# Shaping a minibinder for a hydrogenase maturation factor

The target is a bacterial hydrogenase maturation factor.

Target sequence: MCLAIPAKITEIKNDSLATVDILGVTRDIALDLTPNAGVGDFVLVHAGFAIEVVDPEYAQETIDLVKQFPELIGAELPSAEVSAREETLR

Starting binder sequence: SEREVRELIRRFREKMGEIKREARKHAEKDPRYREALDLLERDYSSPEEFVENLERAAAIMEKNPELRKYATVLNYMASVLRQRIAEAAQ

Computed backbone of the complex, before any changes:
């Protein structure tokens, strides 16, 4: 029952693969469920797939709200891509 | 450690004012959102119980487009807390 997090498509690599920006970090996702999504669209990402193209205003509001909880940014959603953006030692 | 998990819960609860306020507004029209608000305000005996309460509140709130962004944040909080609880048990 996890709610998907909005991400902005920054590059279409091919018909089934895109690069997205999640909170300033880059990740590749599958477009199999949203084949009409393009660069600049916001999509909900779940389990490595874009599952829905969403309204940009909703997406930005959600991102802005998440940023109010810095504890979330360094943990689950951006775990693979946040290591370069967090200023914590390992 | 369980202390770090309980501290994270305290920080989340401290920052949930906007989420509770918006749930309260909608509860005036629909008692389902009163239940969501009660879950968010409920005392808990364990971190696992708090996480379950977050997930249940999010499931109620995600059905309302105006509250969808708040449900997203609550589910992300729950996901982070579940991971921290699991790490503390190792």
């Amino acid at each position: 029952m996890c709610l998907a997090i909005p991400a902005k498509i920054t590059e279409i690599k091919n018909d089934s693969l895109a690069t997205v920006d999640i909170l300033g970090v880059t990740r590749d996702i599958a477009l199999d469920l949203t084949p009409n999504a393009g660069v600049g669209d916001f999509v909900l990402v779940h389990a490595g797939f874009a599952i829905e193209v969403v309204d940009p205003e909703y997406a930005q509001e959600t991102i802005d709200l998440v940023k109010q909880f810095p504890e979330l940014i360094g943990a689950e959603l951006p775990s693979a891509e946040v290591s370069a953006r967090e200023e914590t030692l390992r | 450690s369980e202390r770090e998990v309980r501290e994270l819960i305290r920080r989340f609860r401290e920052k949930m004012g906007e989420i509770k306020r918006e749930a309260r507004k909608h509860a005036e029209k629909d008692p389902r959102y009163r239940e969501a608000l009660d879950l968010l305000e409920r005392d808990y005996s364990s971190p696992e119980e708090f996480v379950e309460n977050l997930e249940r509140a999010a499931a109620i709130m995600e059905k309302n487009p105006e509250l969808r962004k708040y449900a997203t944040v609550l589910n992300y909080m729950a996901s982070v807390l579940r991971q921290r609880i699991a790490e503390a048990a190792q």

Every structure and outcome below is a computational prediction, and none has been tested by experiment.

## 1. Serine in place of Asn75

The binder's Asn75, on helix 4, rests against target Leu3. Does a shorter polar side chain make a difference?

Prediction: The candidate ranks about level with the starting design, which remains the running best. Serine still reaches Leu3, so this contact does not seem to need asparagine's amide.

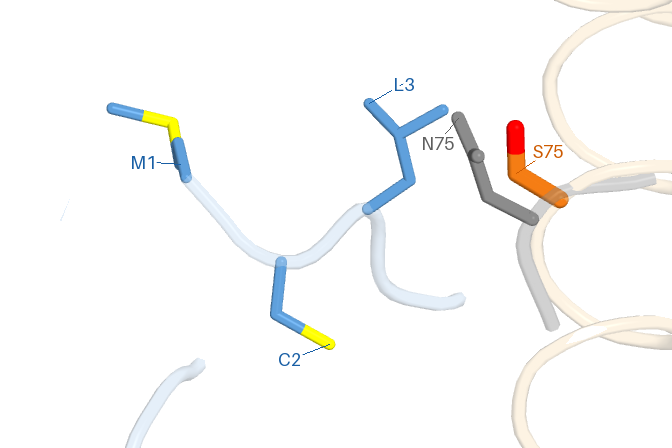
Serine (orange) in place of binder Asn75 (gray), with target Met1, Cys2 and Leu3 in blue. In every panel, a dashed line is a polar contact in that particular model; a bond that most other predictions lack is treated as absent in the text.

## 2. Lysine in place of Gln83

Further along helix 4, Gln83 only grazes Glu76 in a target loop. What does a positive charge do here?

Prediction: Binding is expected to stay much the same, and the substitution is not kept. Lysine lies against Glu76 without forming a salt bridge, while binder Lys69 loses its packing against target Glu61. The two changes may offset each other.

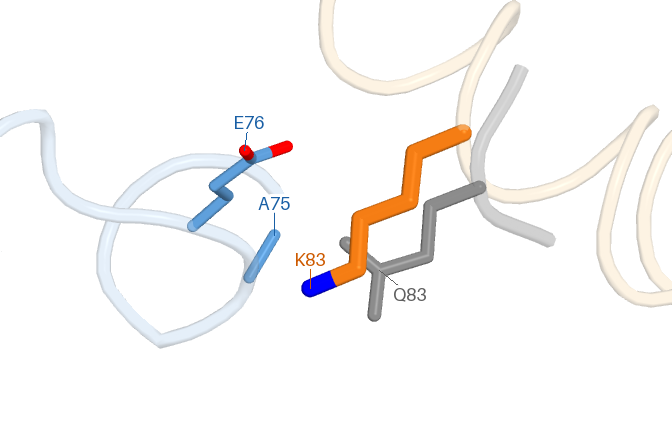
Lysine in place of binder Gln83, with target Ala75 and Glu76.

## 3. Lysine in place of Ser79

One helical turn earlier, binder Ser79 also brushes target Glu76. How does lysine fare at this position?

Prediction: The substitution is computed to be neutral, so serine stays. Lysine makes only a glancing contact with target Pro78, and its charge apparently finds no partner.

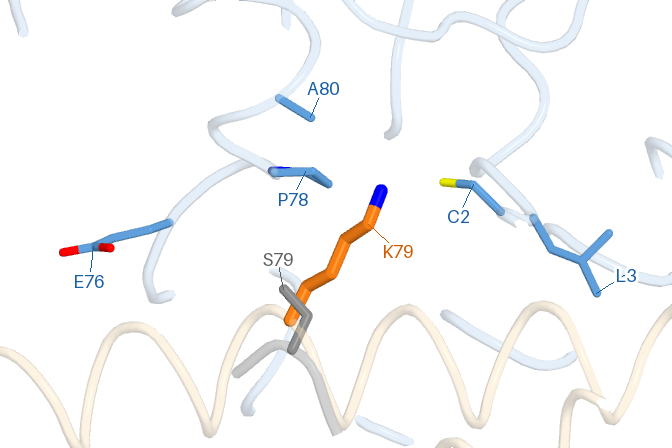
Lysine in place of binder Ser79, with target residues including Leu3, Glu76 and Pro78.

## 4. Tyrosine in place of Val73

Val73, on binder helix 4, nestles against the target's hydrophobic Leu65, Val66 and Phe69. What happens with an aromatic ring here?

Prediction: The candidate is far less likely to bind, by the model, and valine is retained. No reliable bound arrangement emerges, so there are no new contacts to interpret. A plausible reason is that valine already fills the available space, leaving no room for a large ring with a polar hydroxyl.

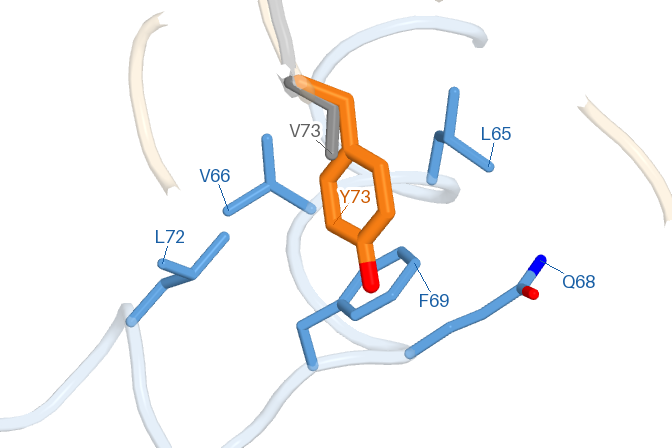
Tyrosine in place of binder Val73, overlaid on the running best's pose, with target Leu65, Val66, Gln68, Phe69 and Leu72.

## 5. Phenylalanine in place of Asn75

Binder Asn75 sets a polar side chain against the nonpolar Leu3 of the target. Does a hydrophobic ring change the picture?

Prediction: The ranking hardly moves, and the starting design stays. Phenylalanine merely skims target Met1 instead of settling on Leu3, and binder Val73 loses touch with target Val66. The added hydrophobic surface probably buries too little to matter.

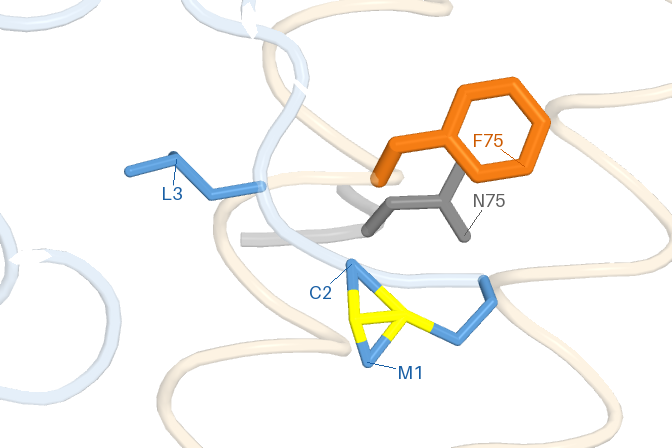
Phenylalanine in place of binder Asn75, with target Met1, Cys2 and Leu3.

## 6. Tyrosine in place of Gln83

Binder Gln83 has just its faint contact with target Glu76. What does an aromatic side chain do there?

Prediction: The candidate is predicted to bind about as tightly as the running best and is set aside. Tyrosine finds no lasting partner on the target, and binder Val73 again parts from target Val66. With lysine also neutral, this looks like a tolerant edge position.

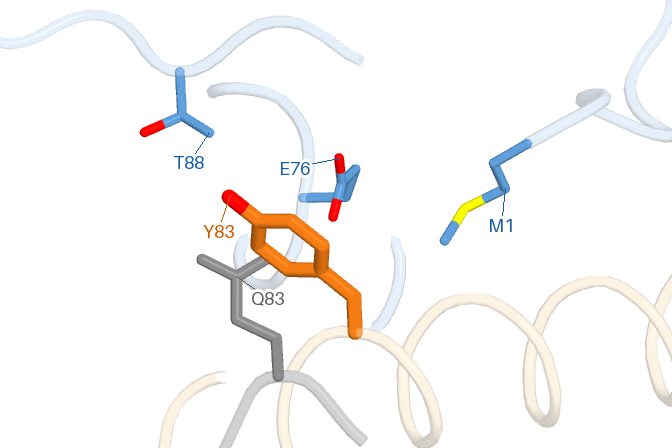
Tyrosine in place of binder Gln83, with target Met1, Glu76 and Thr88.

## 7. Isoleucine in place of Phe12

On binder helix 1, Phe12 leans on target Glu71 and Leu72. How does a smaller, branched hydrophobic residue compare?

Prediction: The substitution is expected to help greatly, and this candidate becomes the running best. Isoleucine keeps the contact with Leu72 and, in this structure, gives up the one with Glu71. The contacts alone do not explain so large a gain, though a compact side chain may let helix 1 sit more comfortably against the target.

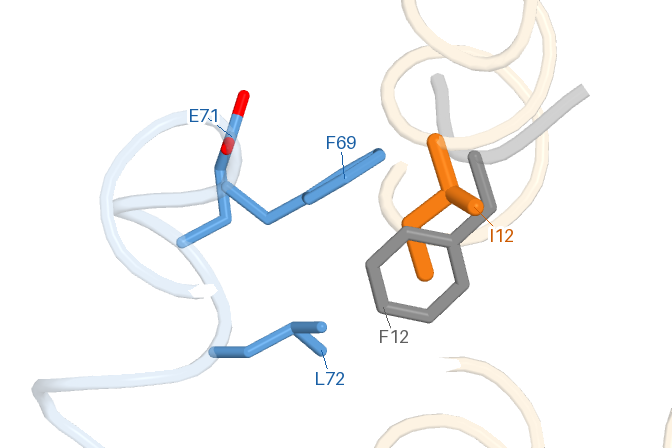
Isoleucine in place of binder Phe12, with target Phe69, Glu71 and Leu72.

## 8. Leucine in place of Ala71

In the running best, which now carries Ile12, Ala71 on helix 4 makes no consistent contact with the target. Does its size matter?

Prediction: The candidate ranks far lower, so alanine stays. Leucine does not engage the target either. Binder Ile12 gains target Phe69 and binder Val73 loses target Val66, but that loss also occurs in neutral candidates. The cause may instead lie within the binder, where extra bulk could disturb the packing of its helices.

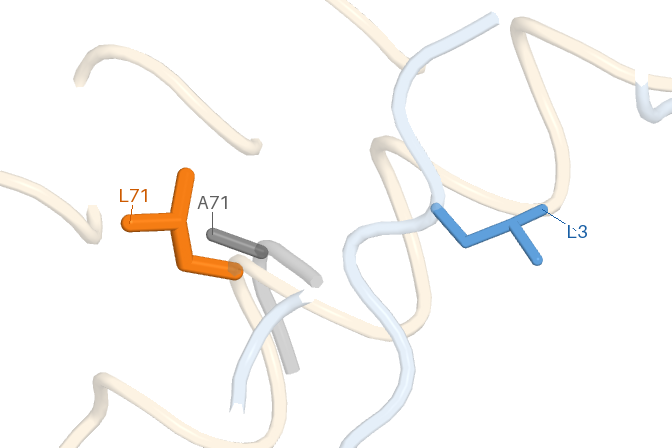
Leucine in place of binder Ala71, with target Leu3.

## 9. Phenylalanine in place of Tyr44

Tyr44 sits in a binder loop, away from the target. What follows from removing its hydroxyl?

Prediction: Computed binding is essentially unchanged, and tyrosine remains. Phenylalanine is likewise out of contact. A hydrogen bond between binder Glu18 and target Gln68 disappears, apparently at little cost.

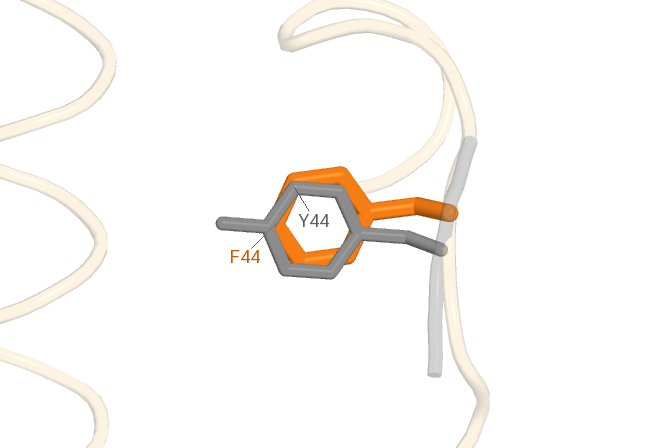
Phenylalanine in place of binder Tyr44, with no target residue near enough to draw.

## 10. Lysine in place of Arg68

Arg68, on binder helix 4, lies against target Tyr58. Does the kind of positive side chain matter?

Prediction: The two versions rank about equally, and arginine is retained. Lysine also meets Tyr58, while binder Arg11 gains a salt bridge to target Glu71. Either long side chain seems able to offer the ring a suitable surface.

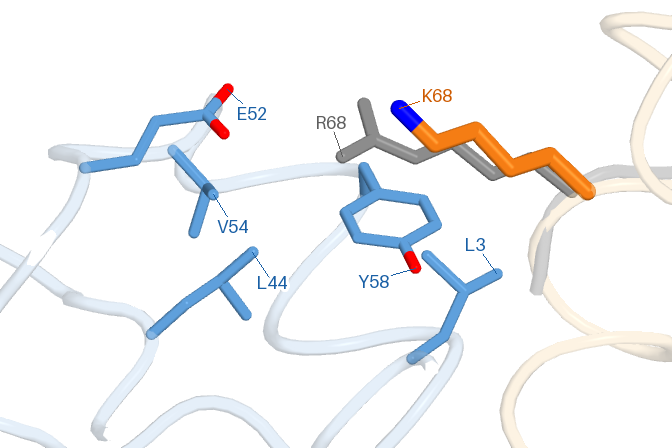
Lysine in place of binder Arg68, with target residues including Glu52, Val54 and Tyr58.

## 11. Leucine in place of Tyr76

Tyr76, on binder helix 4, contacts target Ile5, Val66 and Leu72 and forms a hydrogen bond to the backbone of Leu72. How does a purely hydrophobic side chain do?

Prediction: The candidate is predicted to bind more weakly and is dropped. Leucine keeps those neighbors and adds target Leu3, but its side chain cannot make the hydrogen bond. Losing the hydroxyl, the broad ring or both is the likely cost. The bond from binder Glu18 to target Gln68 also goes, as it does harmlessly in candidate 9.

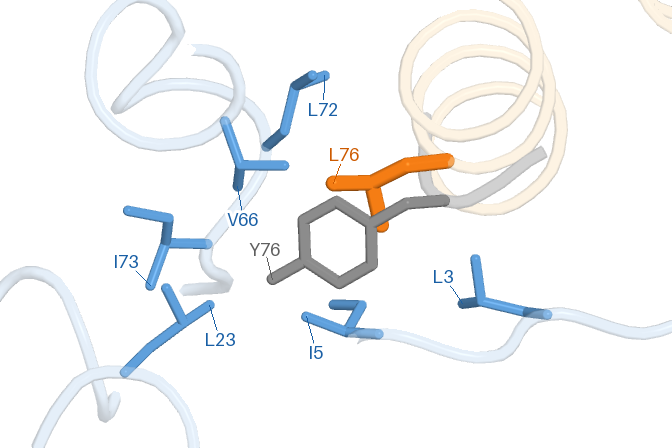
Leucine in place of binder Tyr76, with target residues including Leu3, Ile5, Val66 and Leu72.

## 12. Tyrosine in place of Arg84

Near the end of binder helix 4, Arg84 lightly brushes target Glu71 and Ala75. What comes of trading its charge for a ring?

Prediction: The substitution is expected to have little effect, and it is not carried forward. Tyrosine holds no stable contact with the target, although binder Ile12 picks up target Phe69. Arginine's faint contacts appear to contribute little in this design.

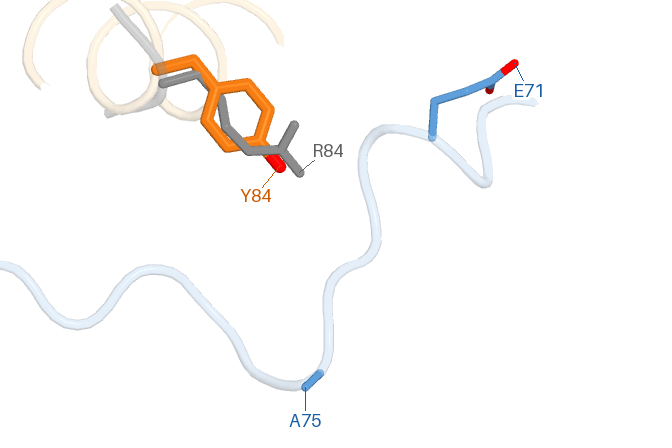
Tyrosine in place of binder Arg84, with target Glu71 and Ala75.

## 13. Aspartate in place of Leu8

Leu8, on binder helix 1, presses against target Glu71. How does a short, acidic residue fare?

Prediction: The substitution is computed to be favorable, and Asp8 joins Ile12 in the running best. Aspartate scarcely reaches Glu71, but binder Ile12 now touches target Phe69 and Glu71, and binder Arg84 forms a hydrogen bond to the Glu71 backbone. Two acidic side chains would normally repel, so the benefit is probably indirect: removing leucine's bulk may let other binder residues close in.

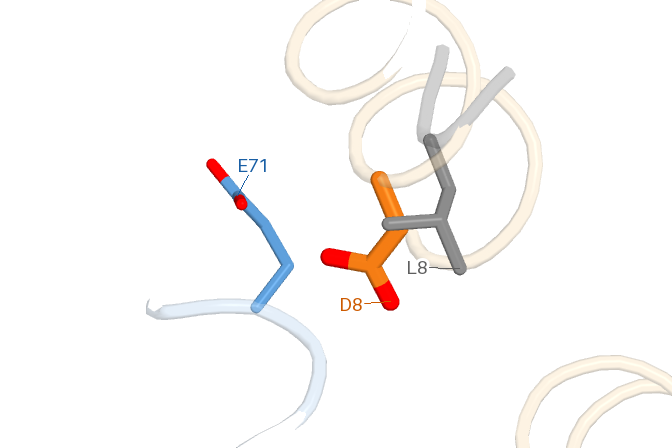
Aspartate in place of binder Leu8, with target Glu71.

## 14. Glycine in place of Lys15

Lys15, also on binder helix 1, lies along target Phe69 and forms a salt bridge with target Glu71. What happens without this side chain?

Prediction: The candidate is about as likely to bind as the running best, by the model, and lysine stays. Glycine has only a trace of contact with Phe69, the salt bridge is gone, and binder Ile12 loses Glu71. This suggests that the charge pair is dispensable, as salt bridges exposed to water often are.

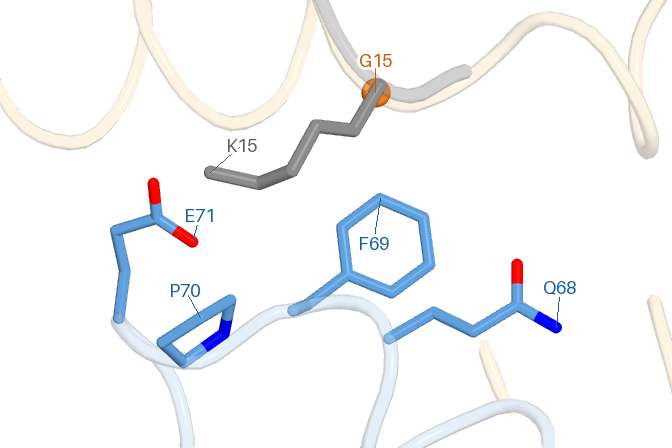
Glycine in place of binder Lys15, with target Gln68, Phe69, Pro70 and Glu71.

## 15. Serine in place of Thr72

Thr72, on binder helix 4, touches target Leu3, Ile5 and Thr62 and forms a hydrogen bond with target Tyr58. Does removing one methyl group matter?

Prediction: The candidate is predicted to bind more tightly, and Ser72 enters the running best. Serine preserves the hydrogen bond and now sits against target Ala4. Binder Tyr76 gains target Leu3, while binder Gln83 meets target Pro78 and forms a hydrogen bond to the backbone of target Ser79. The smaller residue may let helix 4 settle closer to these loops.

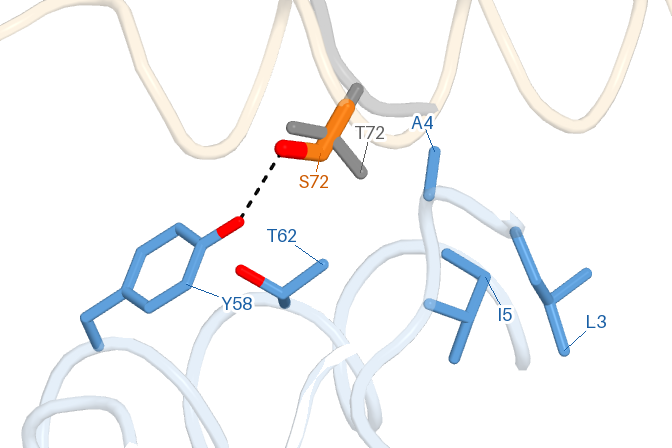
Serine in place of binder Thr72, with target Leu3, Ala4, Ile5, Tyr58 and Thr62.

## 16. Leucine in place of Lys15

Binder Lys15 still rests on target Phe69 and pairs with target Glu71. What does a branched, uncharged side chain do here?

Prediction: The substitution is computed to be strongly unfavorable, and lysine is kept. Leucine touches Phe69, but binder Ile12 and Met16 both lose that ring. Ile12 also loses Glu71, which gains a salt bridge with binder Arg11. Because glycine is tolerated here, the missing charge alone is an unlikely cause. Leucine's branched shape more plausibly crowds its neighbors away from Phe69.

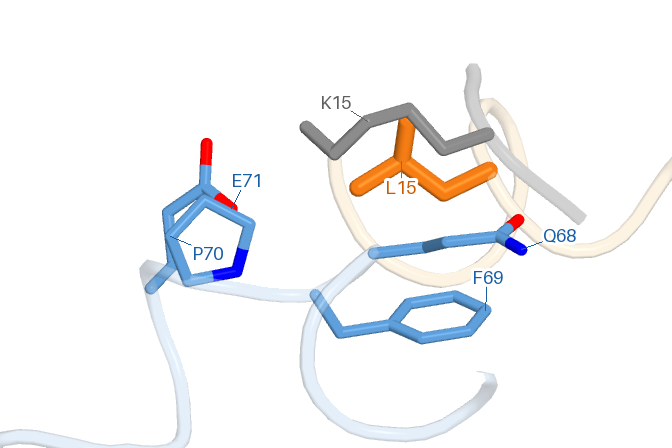
Leucine in place of binder Lys15, with target Gln68, Phe69, Pro70 and Glu71.

## What this target wants from a binder

The overall best is candidate 15, which carries Asp8, Ile12 and Ser72. It ranks far higher than the start, and its interface is predicted with confidence.

Final binder sequence: SEREVREDIRRIREKMGEIKREARKHAEKDPRYREALDLLERDYSSPEEFVENLERAAAIMEKNPELRKYASVLNYMASVLRQRIAEAAQ

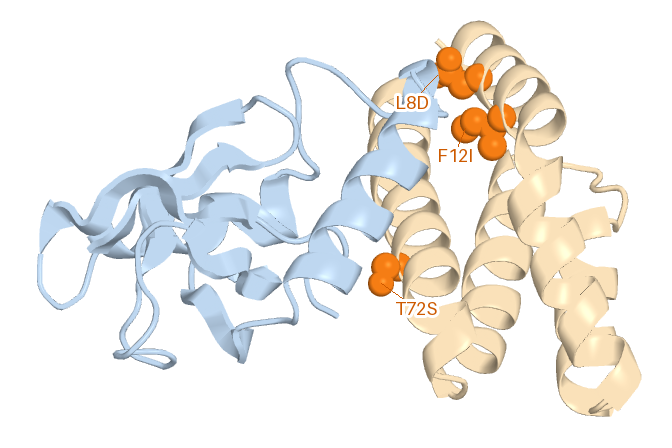
The final complex, with the target in pale blue, the binder in pale orange and the side chains that differ from the start as orange spheres.

The predictions favor a closely fitted hydrophobic face on binder helix 4. Val73 covers target Leu65, Val66 and Phe69, while Tyr76, preferred over leucine, spans target Leu3, Ile5, Leu23, Val66, Leu72 and Pro78. Binder Met77 and Val80, neither varied here, add contacts with target Leu72. At binder position 72, a small side chain with a hydroxyl for target Tyr58 is favored. Nearby, binder Arg68 and Lys69 form salt bridges with target Glu52 and Glu61, respectively.

From helix 1, Ile12, Lys15, Met16 and Ile19 gather around target Phe69. Here the predictions prefer compact isoleucine over phenylalanine at position 12, and short aspartate over leucine at position 8.

The substitutions tried at binder positions 44, 68, 75, 79, 83 and 84 change little. What the predictions most disfavor appears to be misplaced bulk or branching, so the choices to avoid above all are tyrosine at binder position 73 and leucine at 71 or 15.